Mutating a minibinder against an Actinomycetota helix-hairpin-helix protein

The target was a helix-hairpin-helix domain-containing protein from Actinomycetota, possibly a single domain of it.

Target sequence: MKKPKKSNQDLDISQAELDRYESLDREWREYGISAPARRALVDAKLYKVSDLRKISQSDLEDLHGMGKSAVARLKVLMNAKKIKFLP

Starting binder: NIIRFYRKIEKIAKNKSAKEAKEAFTIILIELMKSGDEDDELENLYDNFIIKLDEFLGSGDKTEETEEEFREAIEPFIKELKYYIAKKEKKQ

Co-folded model of the target and the binder:
């Protein structure tokens, strides 16, 4: 008898991966950044507003899950903290 | 919650120059983002506002906007917010 299909891994992020994102995305959660955008930021190793100086605006906009609203919210935060994207 | 933020936004738009308003809006928008949003309609409303202001708040070296350009950028959203607040106050 075959084991049940492991569909959870094909369709969802594992619990270990969810726990990892939650341990790294706290600052983004505090600023109300959407879950898809938070995952994109963490995958790009961007964990706080000051880290946005490590990426260009065009590269940020190209991240999977990074919507126009999320980019605009990030820019408001950057303006308040005087952070600039890479040229 | 949002009525309080709207009244701050409206007061700033009426009483401050474009230069002063940019700085004040940044502070208020951060407060709004941190407070969370319990109303999807309202979240869409202020997200549209933030997107329009991004063109104005210096996302890419906006150096020569006039007072007129600032007013044209924000006026439609101030009207939308005013309409939304009026609806909420009449249904209370």

All structures and binding effects below were computed, and only experiments could confirm them.

The first variant was L29R+L57Y. On the binder's second helix, L29 rested against target V76, while L57 on the third helix grazed target N79. Predicted binding was weaker, and the starting design remained the template. No reliable complex emerged. A charge beside nonpolar V76 may have been costly, though the tyrosine could also have contributed.

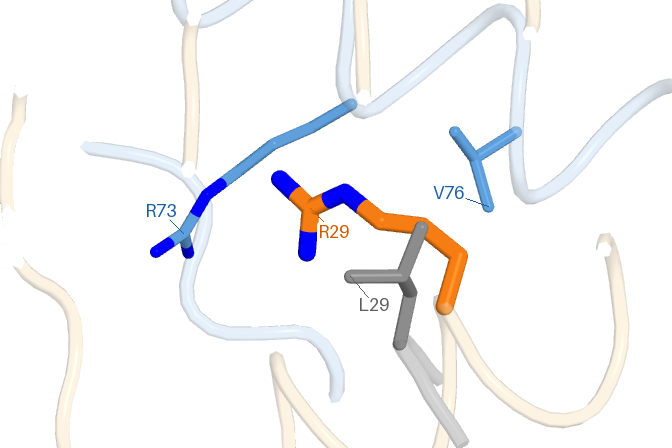
L29R near target R73 and V76, with the old side chain in gray, the new one in orange and target residues in blue. Dashes in these pictures mark polar contacts in a single prediction; the text goes by what most predictions agree on, which may be fewer bonds.

M33R+I50V changed two binder residues flanking target R73: M33, which also touched L77, and I50, which also touched A72. This variant was expected to be a weaker binder. Its placement was uncertain. The new arginine may have been repelled by R73, but its effect could not be separated from the valine's.

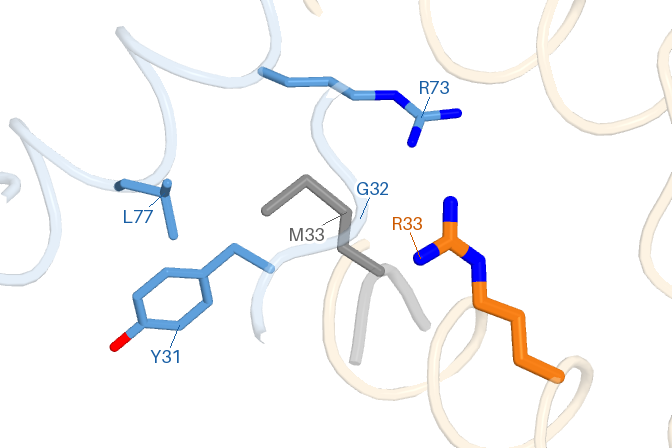
M33R, laid onto the template's pose, with target Y31, G32, R73 and L77.

D47N altered a third-helix aspartate that hydrogen-bonded to target S69 and formed a salt bridge with R73. Predicted binding weakened, with no well-defined pose. Asparagine is similar in size but neutral, so the negative charge probably mattered.

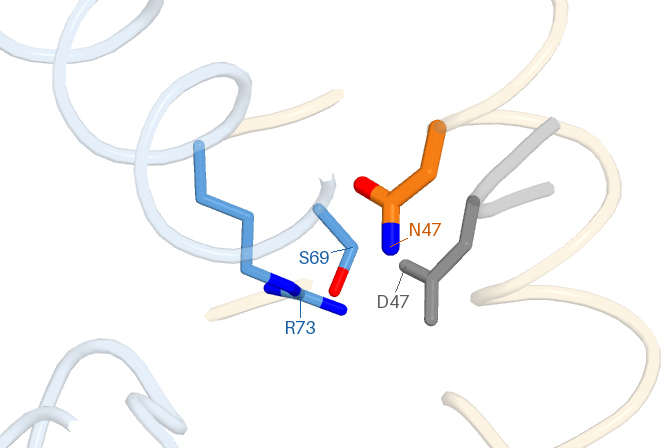
D47N with target S69 and R73.

L29F replaced the leucine against target V76 with an aromatic residue. A weaker binder was expected. The complex could not be modelled with confidence. Phenylalanine is still hydrophobic, which suggested that size or shape was limiting here.

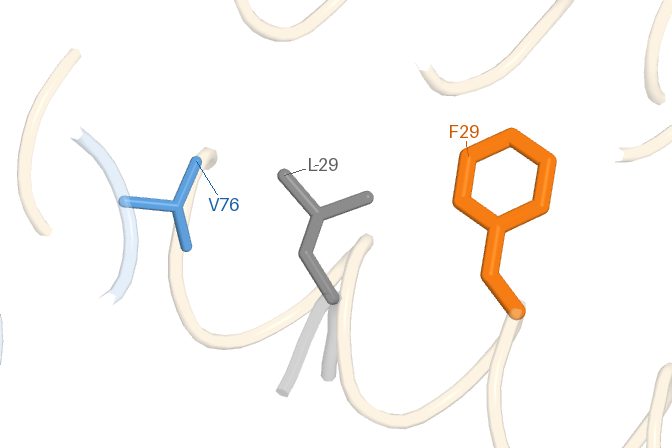
L29F, laid onto the template's pose, with target V76.

L29R+I51W changed the same V76 contact along with binder I51, which lay against target K68. Predicted binding was weaker, and the pose was unresolved. Every replacement of L29 so far had been larger than leucine, consistent with limited room, although the tryptophan's share was unknown.

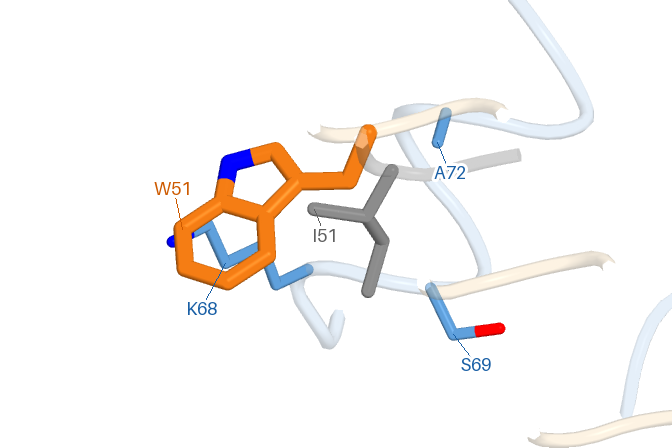
I51W, laid onto the template's pose, with target K68, S69 and A72.

I50W+I51W placed tryptophans at adjacent third-helix positions, where the isoleucines had covered target A72 and R73, and K68, respectively. The pair was expected to make a weaker binder. No dependable pose was found, perhaps because the large rings held the helices apart.

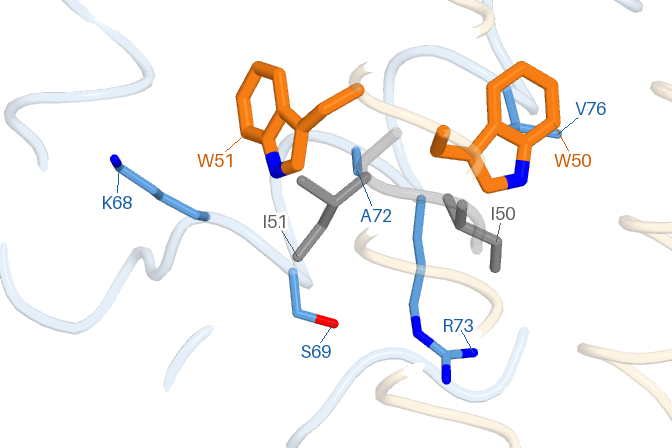
I50W+I51W with target K68, S69, A72, R73 and V76.

I50A shortened the side chain facing target A72 and R73 to a methyl group. Predicted binding was much stronger, and this variant became the template. A50 still touched both residues. Binder I30 gained contact with target V76, I51 reached A72, and E43 added a backbone hydrogen bond with R73, while D47 lost its hydrogen bond to S69. The smaller residue probably let the helices settle together more snugly.

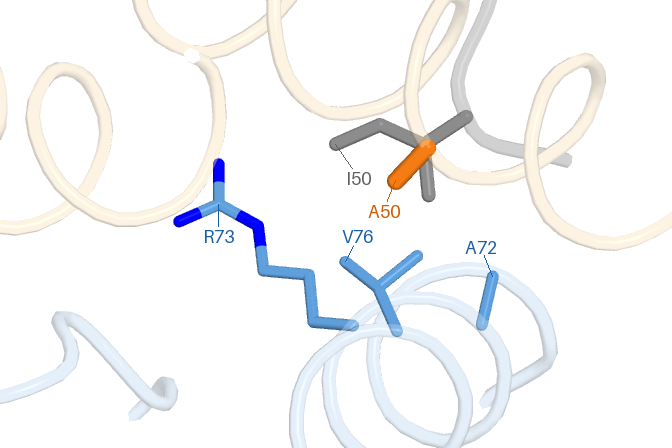
I50A with target A72, R73 and V76.

D54S+L57Q lay further along the third helix. In the template, D54 formed a salt bridge with target K75, and L57 touched V76 and N79. The variant was expected to be a weaker binder. S54 contacted A72 and K75 without the salt bridge, and Q57 kept only N79. The E43 backbone hydrogen bond and the contact of I51 with S69 also disappeared. Losing either the charge pair or the hydrophobic cover on V76 could have been responsible.

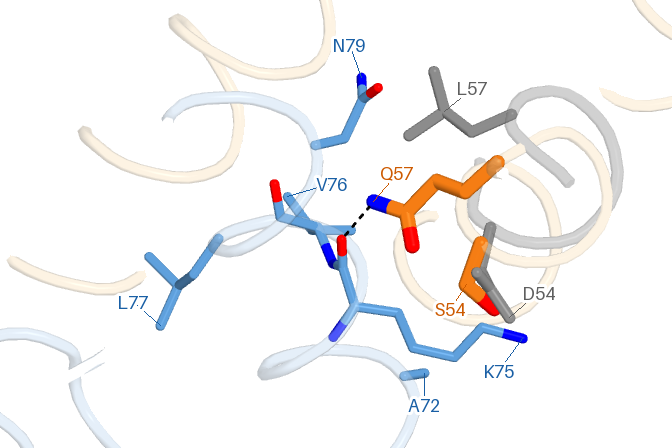
D54S+L57Q with target A72, K75, V76, L77 and N79.

M33L+D54A changed the methionine lying across target R73 and L77 and the aspartate paired with K75. Predicted binding was far weaker. L33 touched R73 but no longer L77, and A54 met A72 and K75 with no charge to offer. The E43 backbone hydrogen bond was lost too. Either mutation might have accounted for the drop.

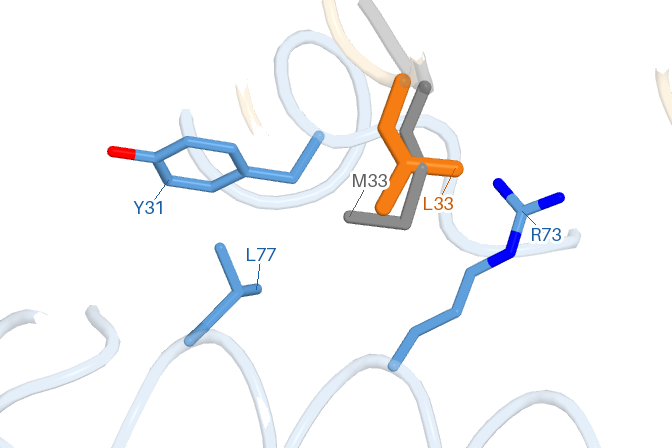
M33L with target Y31, R73 and L77.

M33L was then made alone, at the same contact with target R73 and L77. It was expected to be a much weaker binder and had no reliable pose. The leucine was thus enough for a large loss without D54A. Methionine's longer, unbranched chain probably reached L77 in a way leucine could not.

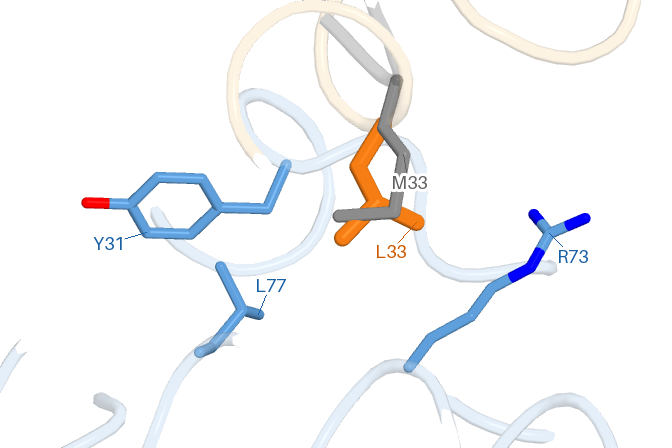
M33L as a single mutation, with target Y31, R73 and L77.

I51A trimmed a binder residue that now rested on target S69 and A72. Predicted binding fell sharply, and the placement became uncertain. Alanine probably left these small target residues uncovered, so the benefit of shrinking position 50 did not extend to its neighbor.

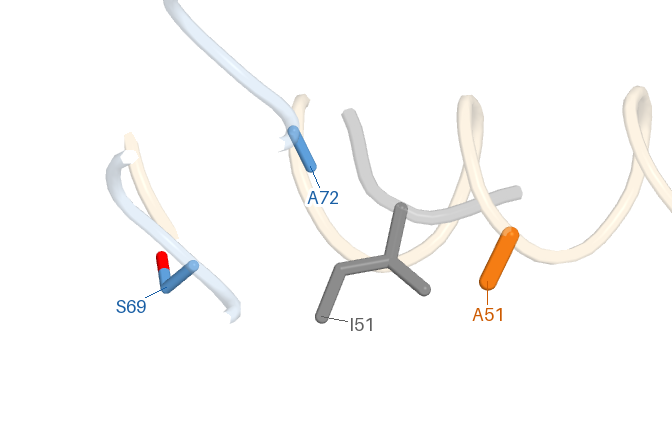
I51A with target S69 and A72.

T26A+D47L changed a second-helix threonine by target A80 and the aspartate that touched S69 and paired with R73. A far weaker binder was expected. No trustworthy complex was obtained. As with D47N, the charge facing R73 was gone, a likely cause, though T26A may have added to the loss.

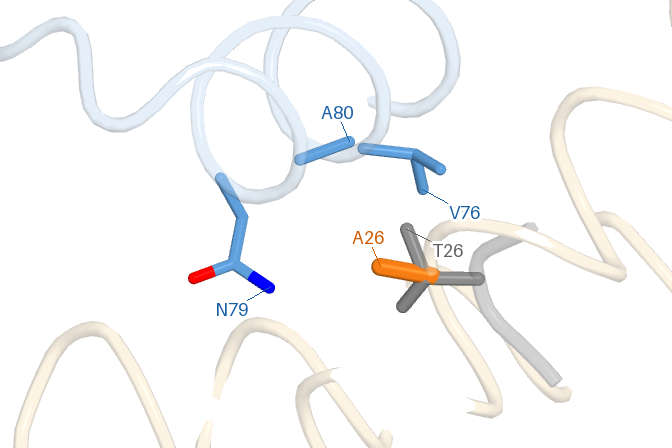
T26A with target V76, N79 and A80.

I30V removed one carbon from a second-helix residue nestled against target Y31, V76 and L77. Predicted binding was much weaker. V30 nevertheless touched the same residues, while binder T26 gained N79 and L57 lost V76. These modest shifts did not explain so large a change.

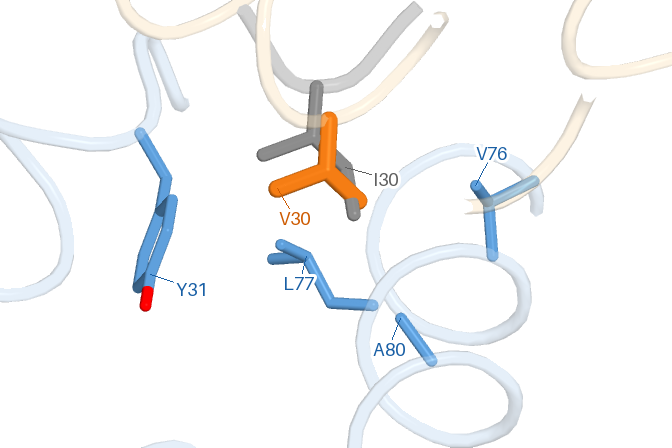
I30V with target Y31, V76, L77 and A80.

R7K+A50I combined a mutation in the first helix, where R7 had no consistent target contact, with a return to isoleucine opposite target A72 and R73. The variant was expected to be a much weaker binder, and its pose was unsettled. Given the earlier I50A result, renewed crowding at position 50 was the likelier cause.

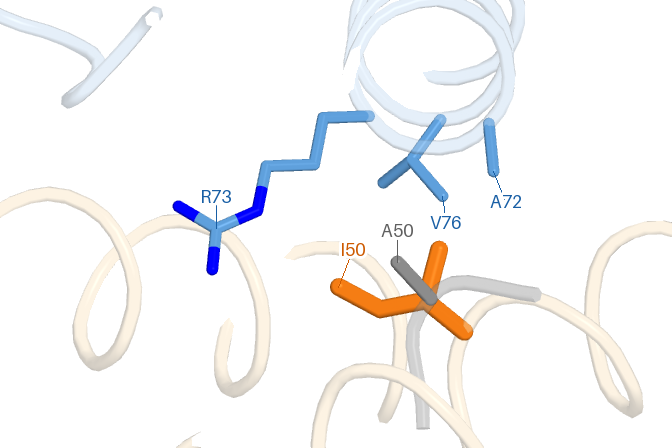
A50I with target A72, R73 and V76.

E43R reversed the charge of a residue early in the third helix that held target R73 through a salt bridge and a backbone hydrogen bond. Predicted binding was far weaker. R43 sat close to the like-charged R73, which picked up a salt bridge with binder D37. Contacts from A50 to R73, I51 to S69 and L53 to V76 were lost. In this setting, repulsion may have disturbed the seating of the third helix.

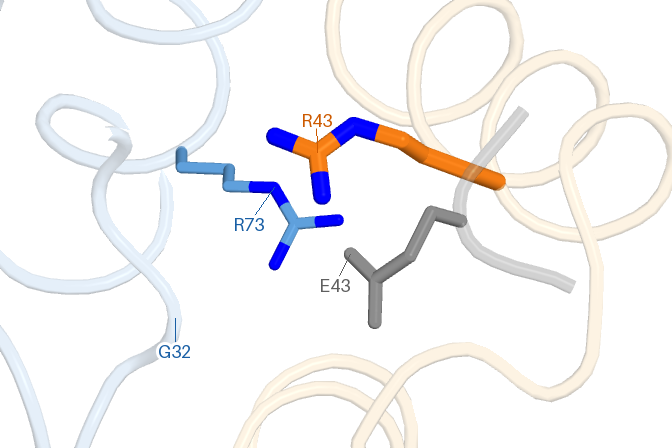
E43R with target G32 and R73.

I30V+E41P again shortened the residue against target Y31, V76 and L77, and put proline near the start of the third helix, where E41 had no steady target contact. Predicted binding was essentially unchanged, and the template was kept. V30 touched Y31 and L77, but both it and L29 lost V76, and P41 stayed clear of the target. Proline can suit the first turn of a helix and may have offset the valine's cost, though the contacts did not show how.

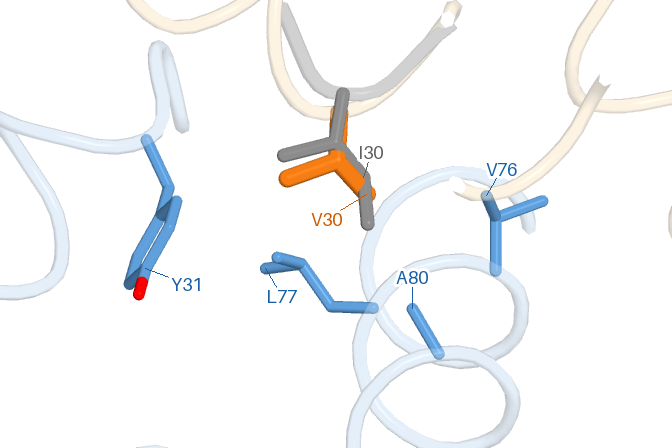
I30V, from the I30V+E41P variant, with target Y31, V76, L77 and A80.

L53G removed a third-helix side chain that leaned on target V76. This was expected to be a much weaker binder. It gave no convincing pose. Glycine offers no side chain for packing and tends to destabilize helices, and either effect could have mattered.

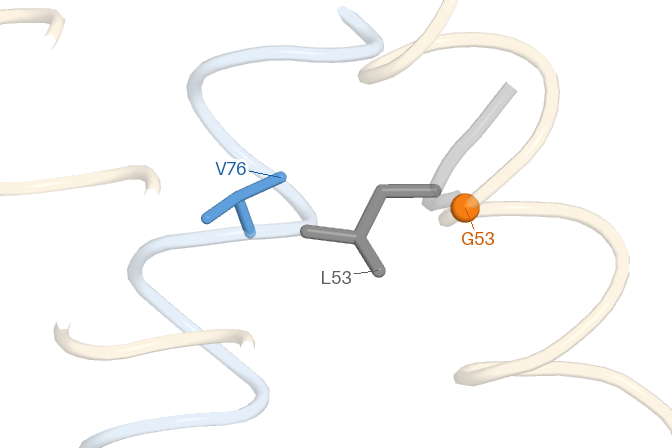
L53G with target V76.

E43R+Y46L paired the charge reversal at target R73's salt-bridge partner with a smaller residue at binder Y46, which only brushed R73. Predicted binding was stronger, and both mutations entered the template. R43 and L46 each made only slight contact with R73, which now formed a salt bridge with E38 in a binder loop. Binder M33 also gained target Y31. Since E43R alone had been strongly unfavorable, removing the tyrosine may have allowed a rearrangement that accommodated the arginine. Y46L was not tested alone.

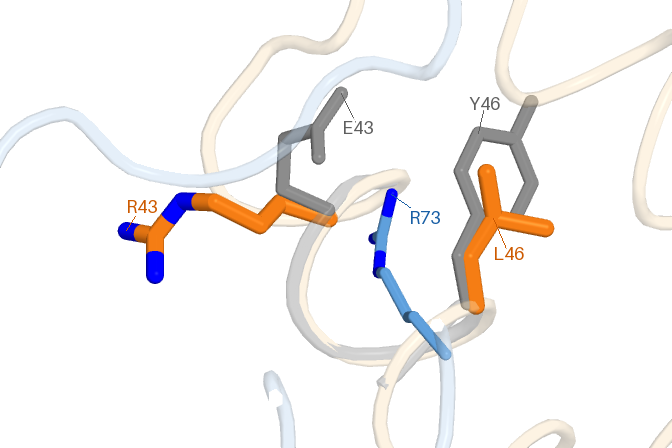
E43R+Y46L with target R73.

T26V+L32M changed two second-helix residues: T26, by now against target V76 and A80, and L32, which had no regular target contact. The variant was expected to be a stronger binder and became the template. V26 kept the threonine's contacts, M32 remained off the interface, and binder L53 lost V76. Exchanging a hydroxyl for a methyl plausibly suited this nonpolar patch, but an indirect effect of L32M could not be excluded.

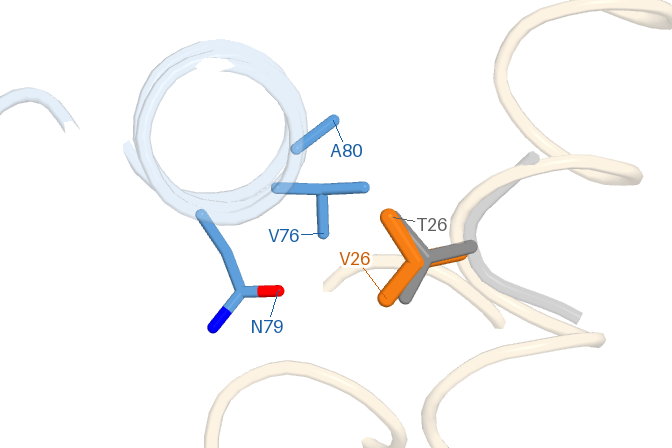
T26V with target V76, N79 and A80.

That variant was the best overall, carrying T26V+L32M+E43R+Y46L+I50A. Its interface was modelled with confidence, and its predicted binding was much stronger than the starting design's. In this complex R43 hydrogen-bonded to the backbone of target G32, while still lying near the positive charge of R73.

Final binder: NIIRFYRKIEKIAKNKSAKEAKEAFVIILIEMMKSGDEDDELRNLLDNFAIKLDEFLGSGDKTEETEEEFREAIEPFIKELKYYIAKKEKKQ

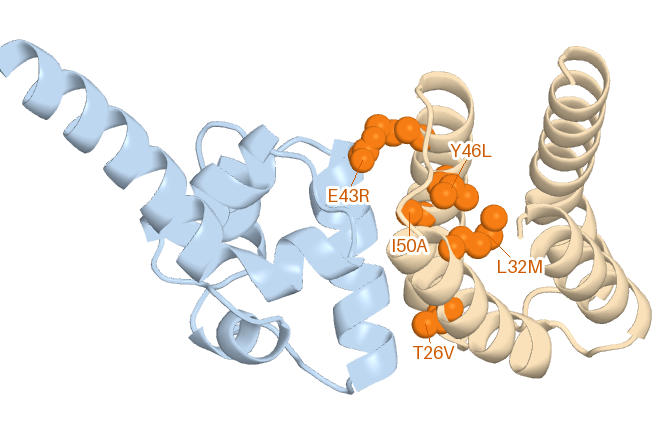
The final complex, with the target in pale blue, the binder in pale orange and the side chains that differ from the start as orange spheres.

Overall, the predictions favored closely fitted nonpolar side chains over target Y31, V76, L77 and A80. The binder's second helix supplied these through V26, L29, I30 and the long, flexible M33, with K34 also lying against Y31. On the third helix, they favored a small alanine at position 50 opposite target A72 and R73, beside a full-sized I51 over K68, S69 and A72, with leucine retained at 53 and 57. Acidic residues suited the target's positive charges: binder D47 and E38 for R73, and, less certainly, D54 for K75.

The predictions argued against extra bulk at binder positions 29 and 50, leucine at 33, alanine at 51, glycine at 53 and loss of the charge at 47. Valine at 30 was tolerated only alongside E41P, and arginine at 43 was favored only alongside Y46L, when a loop glutamate paired with target R73.